# Designing a minibinder against an AraC family ligand binding domain

The binder covers a surface where several strands of the target meet neighboring loops, mixing hydrophobic side chains and prolines with positively charged groups. The target is an AraC family ligand binding domain-containing protein from a Candidatus Bathyarchaeota archaeon, and the minibinder has 63 residues.

Target sequence: MSAKDTEKIGCWEAHLGSHLKVIASGERMTLIQSVIRSGSKIPPQSHPHEQITFCLQGEAIFRIGRETFQIKKGYSLIIPPNIMHSGMAIGNQEYLSVEAFSTPRQDLLRGEFKPTGSR

Starting binder: KITTAEEYAKFIDLYPEFLEEFGIELSEEAQRYFYRLSELVDNGMSIEEAIEKLREIYREENQ

The two are predicted to dock like this:
């Protein structure tokens, strides 16, 4: 068990205009930080992991299944396993969130992303 | 330019419809079409014009 200064953890570009870093991962969960440049859009995707997103800065619109949510600082979302989802940062600030996954995001932990990588 | 949840929902649903129309499986390679569609809209095309342009691009590249 350890504590880490997340400012010292490197990030990489997961999608155009979107950067992430794994800030903690344990036996049952992974936590990442996501930053999306205003106006950037994330391609639709799904994963078997349940995801909880908490917005720390900026605003975004998320499409989760057939529902659409606009969120801002202090908002949370739950993305159920295997549900198609996507998002877009809006407004004048970059969007910043933390995202928790259960079970661990092994794809991210194996280093399957490049600095301009994919998922 | 997309700025509202309503506009975003209209835009984002077009991509899976496009994939289904042409029998394209979701993949890292297919994501190029998503970015192309996004770019057309970001550069000023209406959502309706952008999807029609994307269809044209696909047909030209995959005759």
């Amino acid at each position: 068990m350890s504590a880490k200064d997340t400012e010292k953890i490197g990030c990489w570009e997961a999608h155009l205009g979107s950067h992430l870093k794994v800030i903690a991962s344990g036996e049952r969960m992974t936590l990442i930080q996501s930053v999306i440049r205003s106006g950037s859009k994330i391609p639709p995707q799904s994963h078997p992991h349940e995801q909880i997103t908490f917005c720390l800065q900026g605003e975004a619109i998320f499409r989760i299944g057939r529902e659409t949510f606009q969120i801002k600082k202090g908002y949370s979302l739950i993305i159920p396993p295997n549900i198609m989802h996507s998002g877009m940062a809006i407004g004048n600030q970059e969007y910043l969130s933390v995202e928790a996954f259960s079970t661990p995001r092994q794809d991210l932990l194996r280093g399957e992303f490049k600095p301009t990588g994919s998922r | 330019k997309i700025t509202t949840a309503e506009e975003y929902a209209k835009f984002i649903d077009l991509y899976p419809e496009f994939l289904e129309e042409f029998g394209i499986e979701l993949s890292e390679e297919a994501q190029r079409y998503f970015y192309r569609l996004s770019e057309l809209v970001d550069n000023g095309m209406s959502i309706e014009e952008a999807i029609e342009k994307l269809r044209e691009i696909y047909r030209e590249e995959n005759q």

All structures and binding effects described here are predicted by computer, and none is measured in a laboratory.

The binder's helix 1 lies against the target's strand residues I61, R63 and S86 to M88, while helix 2 covers the target's K41 to P44. Each mutant is made from the best design so far and compared with it. Substitutions always refer to the binder.

## The two helices and their connecting loop

Y8T, in helix 1, is predicted to be severely damaging. The tyrosine packs against the target's I61, G87 and M88 and hydrogen bonds to S86 and the G87 backbone. With threonine, no reliable complex emerges, probably because its short side chain cannot span this patch.

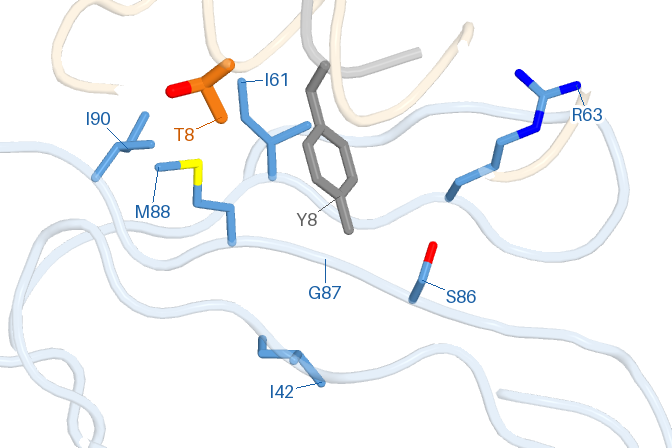
Y8T near the target's I61, S86, G87 and M88, with the old side chain gray, the new one orange and target residues blue. Only one of the repeated predictions is pictured each time, with dashes for its possible hydrogen bonds; the text follows the consensus of the predictions, so the two can differ.

Combining L26Y in the loop with D42L in helix 2 is expected to hurt badly. L26 only grazes the target's P44 and M84, whereas D42 forms a salt bridge with its K41. Leucine cannot pair with that charge, a plausible reason why the mutant's placement is uncertain, although tyrosine may contribute.

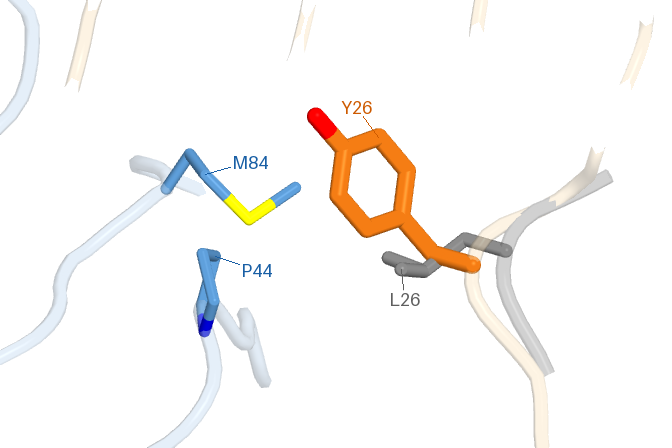
L26Y beside the target's P44 and M84, with the mutant laid onto the earlier pose.

Q31N, in helix 2, comes out ahead in the prediction. Asparagine keeps the amide on a side chain one carbon shorter. Both residues pack against the target's P43, so the contacts do not explain the gain. N31 is carried forward.

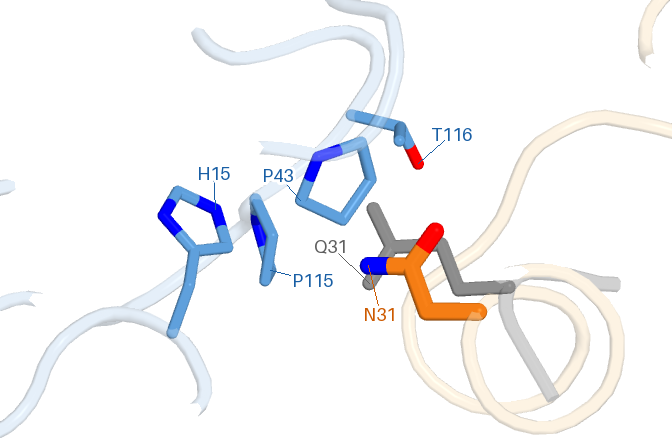
Q31N with the target's H15, P43, P115 and T116.

With L26K and S38Q, the modelled interaction gets much weaker. In the best design so far, L26 rests on the target's M84 and T116, and S38 in helix 2 both touches and hydrogen bonds to its K41. The mutant has no dependable binding position. Lysine may suit the greasy methionine poorly, or glutamine may be too long for serine's place.

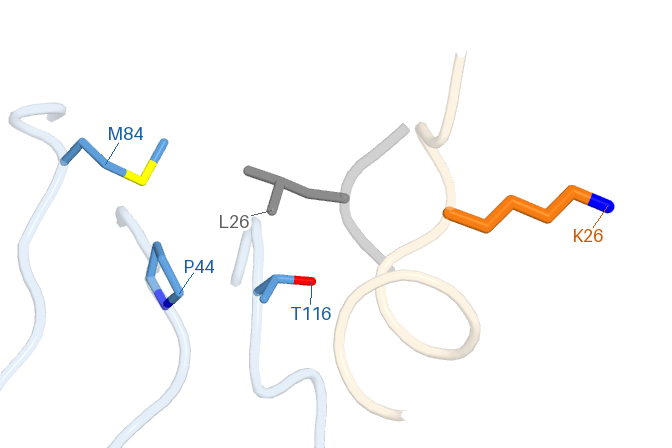
L26K near the target's P44, M84 and T116, superimposed on the earlier pose.

D13E in helix 1 with F34L in helix 2 is predicted to be very harmful. D13 makes a salt bridge with the target's R63, and F34 lies across its K41, I42, P43 and P44. The new complex is too uncertain to inspect. Since glutamate keeps the charge, losing the broad ring is the likelier cause, but neither change is tested alone.

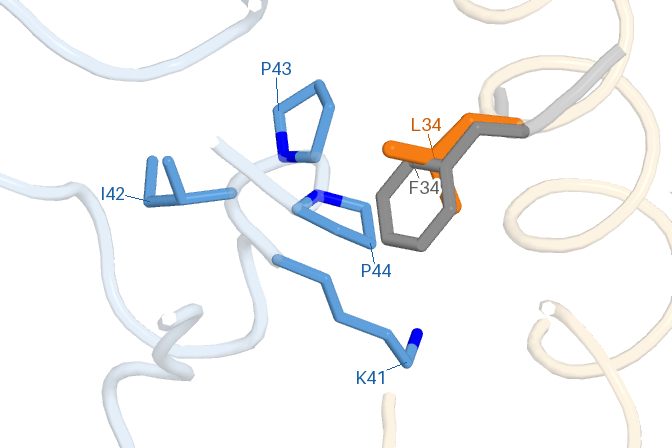
F34L against the target's K41 to P44, overlaid on the earlier pose.

The helix 1 pair Y8M and I12L falls far behind in the prediction, with no settled arrangement on the target. Methionine lacks the ring that covers the target's I61, G87 and M88. Leucine branches differently from I12, which meets the target's P44, R63 and S86. Both remain hydrophobic, suggesting that shape matters here.

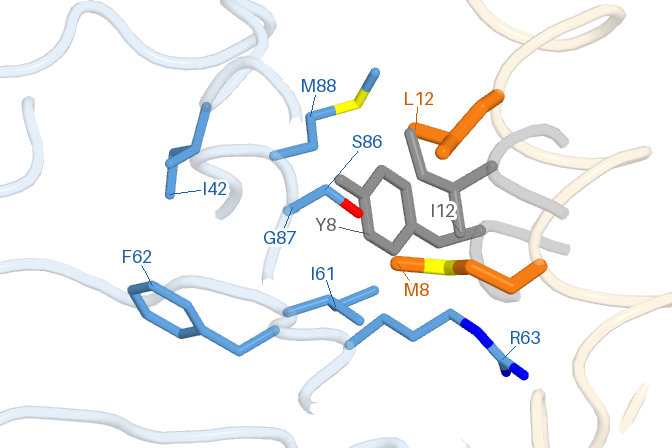
Y8M and I12L among the target's I61, R63, S86, G87 and M88.

N31M with S38E is expected to hurt greatly, and the binder cannot be placed reliably. Methionine replaces the compact amide beside the target's P43, and glutamate replaces the hydroxyl bonded to its K41. An acid might seem ideal next to lysine, but either longer side chain could crowd the interface.

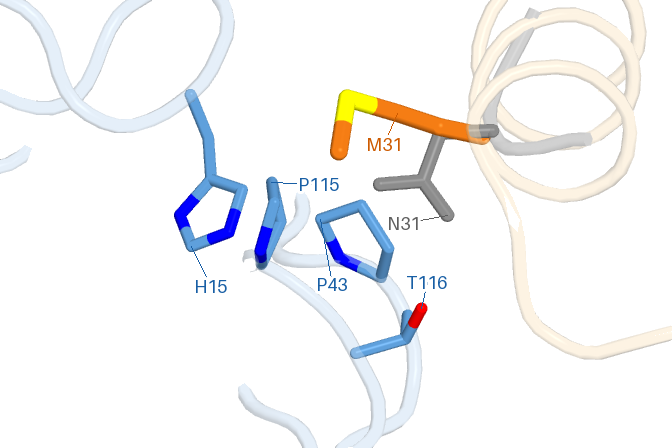
N31M near the target's H15, P43 and P115, laid onto the earlier pose.

## The edges and center of the contact surface

P16L in helix 1 with E28H in helix 2 is predicted to be advantageous. P16 has no lasting target contact, whereas leucine reaches the target's P44 and M84 and is also better suited to a helix. E28 packs on the target's P115, while histidine only brushes P115, T116 and G117. Elsewhere, the binder's Y8 gains packing on R63 and S86, and its I12 loses P44 and S86. The new leucine contacts may explain the gain, though the pair is not separated. Both substitutions are kept.

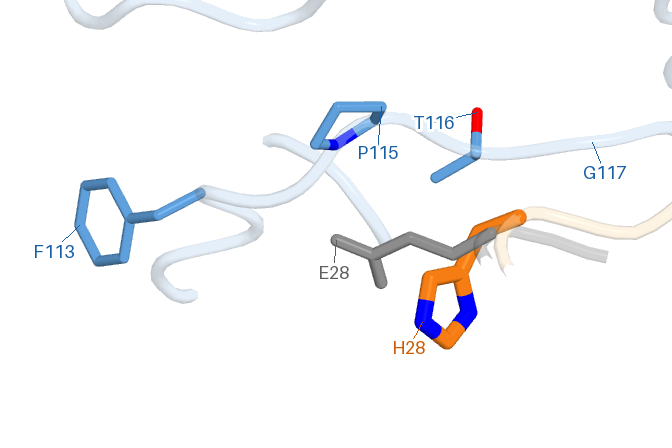
E28H beside the target's F113, P115, T116 and G117.

Y8R with S38D makes the modelled interaction far weaker, leaving no trustworthy complex. Arginine puts a positive charge where tyrosine packs against the target's hydrophobic patch and its positive R63. Aspartate replaces the serine bonded to the target's K41, so either site could be responsible.

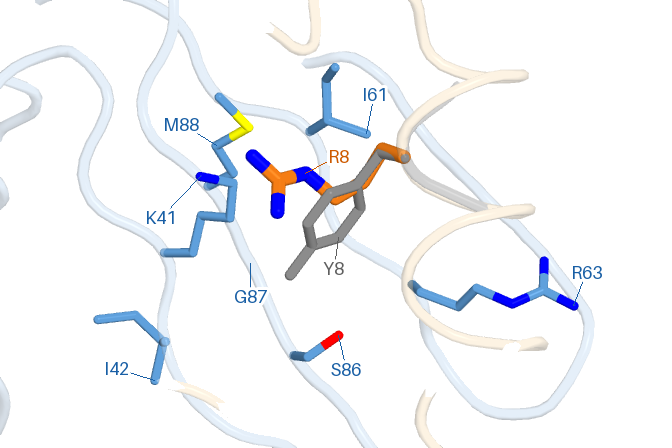
Y8R facing the target's I61, R63 and S86 to M88, superimposed on the earlier pose.

Y35N, in helix 2, is predicted to be tolerated. Tyrosine packs on the target's L16 and P43 and hydrogen bonds to the L16 backbone. Asparagine only skims that leucine, while the binder's L26 gains packing on P44. The tyrosine's contacts seem dispensable, but without a gain, Y35 stays.

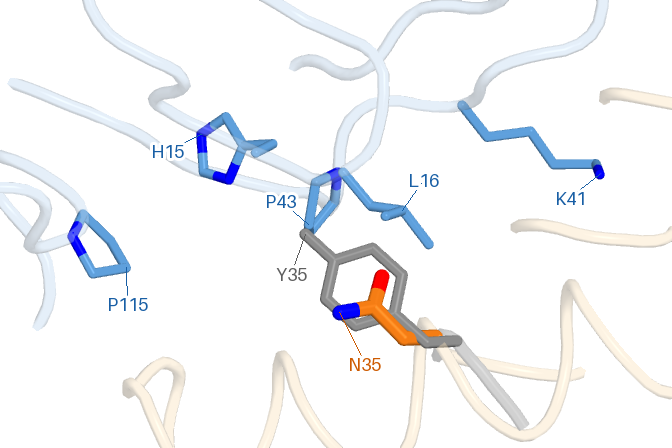
Y35N near the target's H15, L16 and P43.

Y15F in helix 1 with L26A leaves the prediction about level. Phenylalanine packs on the target's P44 as tyrosine does, suggesting that the hydroxyl is unnecessary. Alanine gives up a faint contact with the same proline, and the binder's I12 regains P44 and S86. Neither substitution is retained.

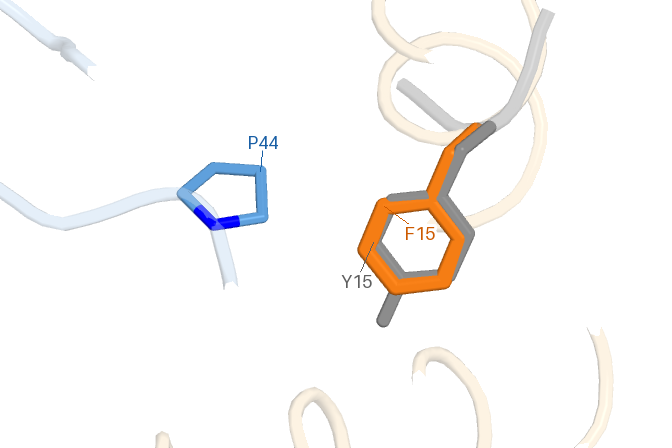
Y15F against the target's P44.

L26F alone is predicted to be harmless. Where leucine grazes the target's P44, the ring packs on P44, Q45 and M84. Extra contact at this edge brings no clear benefit, and L26 stays.

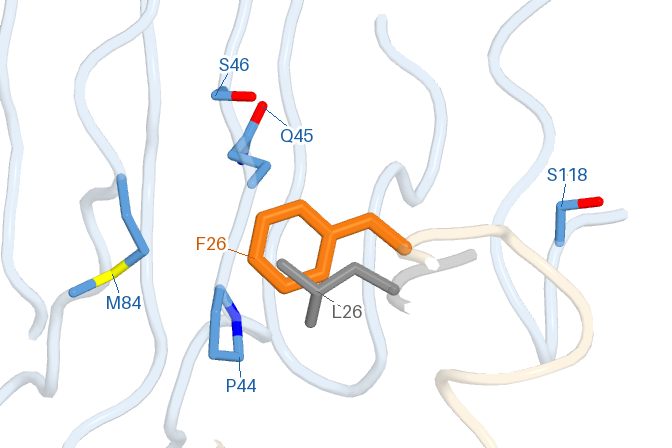
L26F with the target's P44, Q45 and M84.

## The strand face and surrounding positions

T3F, in the opening loop, with A5V in helix 1 comes out behind in the prediction. T3 lightly touches the target's I61 and I90, and A5 its I61 and T68. Phenylalanine now packs on K41 and M88, and valine on I61 and T68. However, the binder's I2 moves from M88 to I90, its A9 moves from R63 to T68, and its Y8 loses R63. The added bulk may displace helix 1.

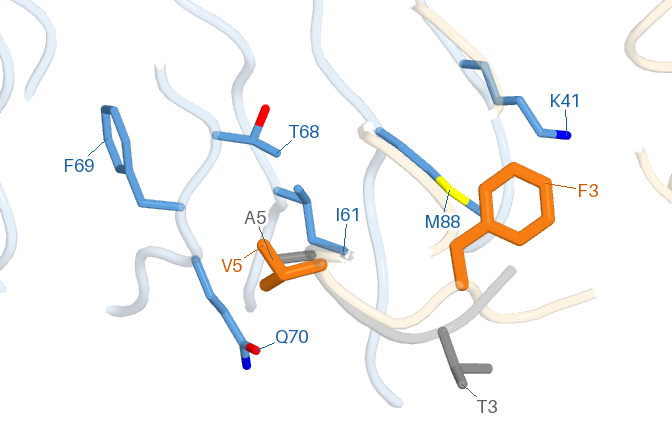
T3F and A5V near the target's K41, I61, T68 and M88.

Y8F with L26H is expected to help. Phenylalanine gives up tyrosine's hydrogen bonds but keeps its packing on the target's I61, R63, S86, G87 and M88, and adds K41. Histidine trades a faint touch on the target's P44 for packing on M84, and the binder's I12 regains P44 and S86. The ring at position 8 appears to matter more than the hydroxyl, although the gain belongs to the pair. Both are carried forward.

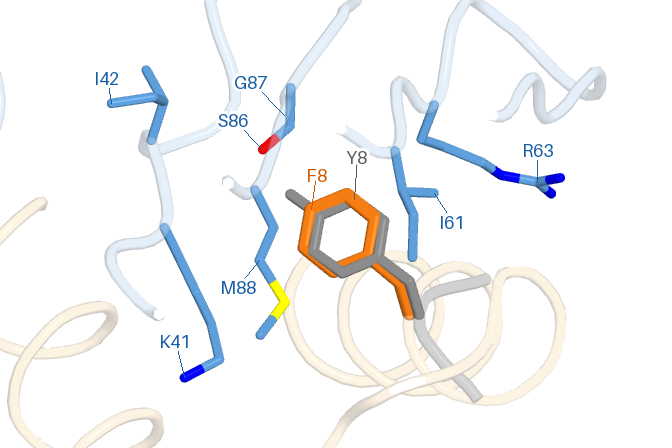
Y8F among the target's K41, I61, R63 and S86 to M88.

D13P with E29F is predicted to be harmful. Proline still touches the target's R63 but cannot form aspartate's salt bridge, and it may strain helix 1. The binder's F8 also loses K41, and its A9 loses R63. Position 29, in helix 2, has no stable target contact with either residue, which points toward the proline as the cause.

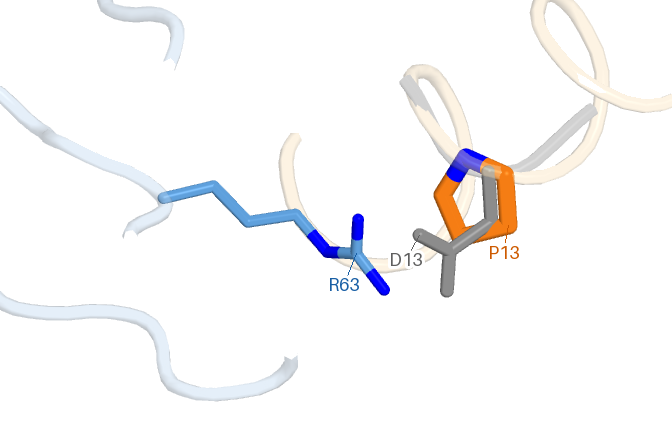
D13P beside the target's R63.

With F8L and L16M, the modelled interaction gets weaker. Leucine at position 8 keeps the target's I61, G87 and M88 but loses K41, R63 and S86. Methionine at 16 keeps P44 and adds M84, which apparently does not make up for the missing ring.

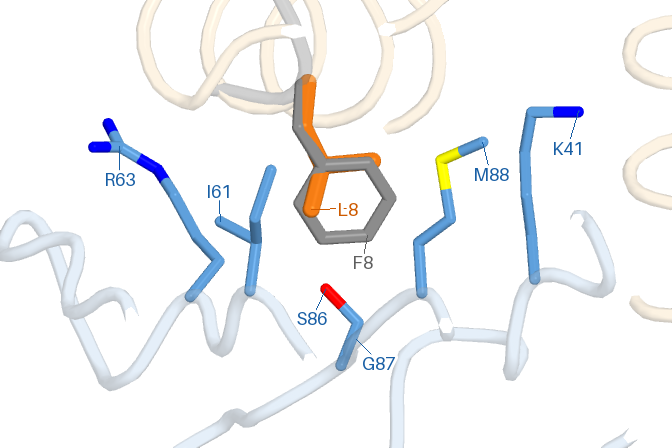
F8L with the target's K41, I61, R63 and S86 to M88.

## What the target wants from a binder

The best design overall carries Y8F, P16L, L26H, E28H and Q31N. It comes out far ahead of the start in the prediction, and its interface is modelled with confidence.

Final binder: KITTAEEFAKFIDLYLEFLEEFGIEHSHEANRYFYRLSELVDNGMSIEEAIEKLREIYREENQ

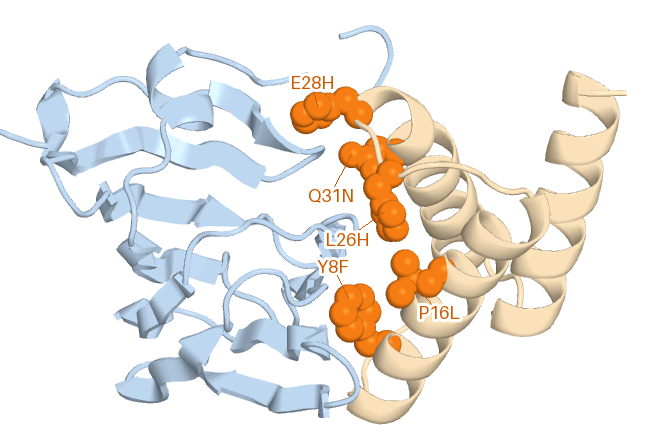
The final complex, with the target pale blue, the binder pale orange and side chains that differ from the start as orange spheres.

The predictions favor an aromatic ring at binder position 8, covering the target's strands around I61, G87 and M88. They also favor hydrophobic cover for the target's prolines from I12, L16, F34 and a ring at 15, with the compact N31 beside P43. The target's positive charges are met by D13 at R63, and by S38 and D42 at K41. Apart from positions 8 and 31, this evidence comes from paired substitutions.

Positions 26 and 35 appear more forgiving. The predictions argue against a nonaromatic residue at 8 and, less certainly, against losing the ring at 34, enlarging S38, removing either salt bridge, or adding bulk at 3 and 5.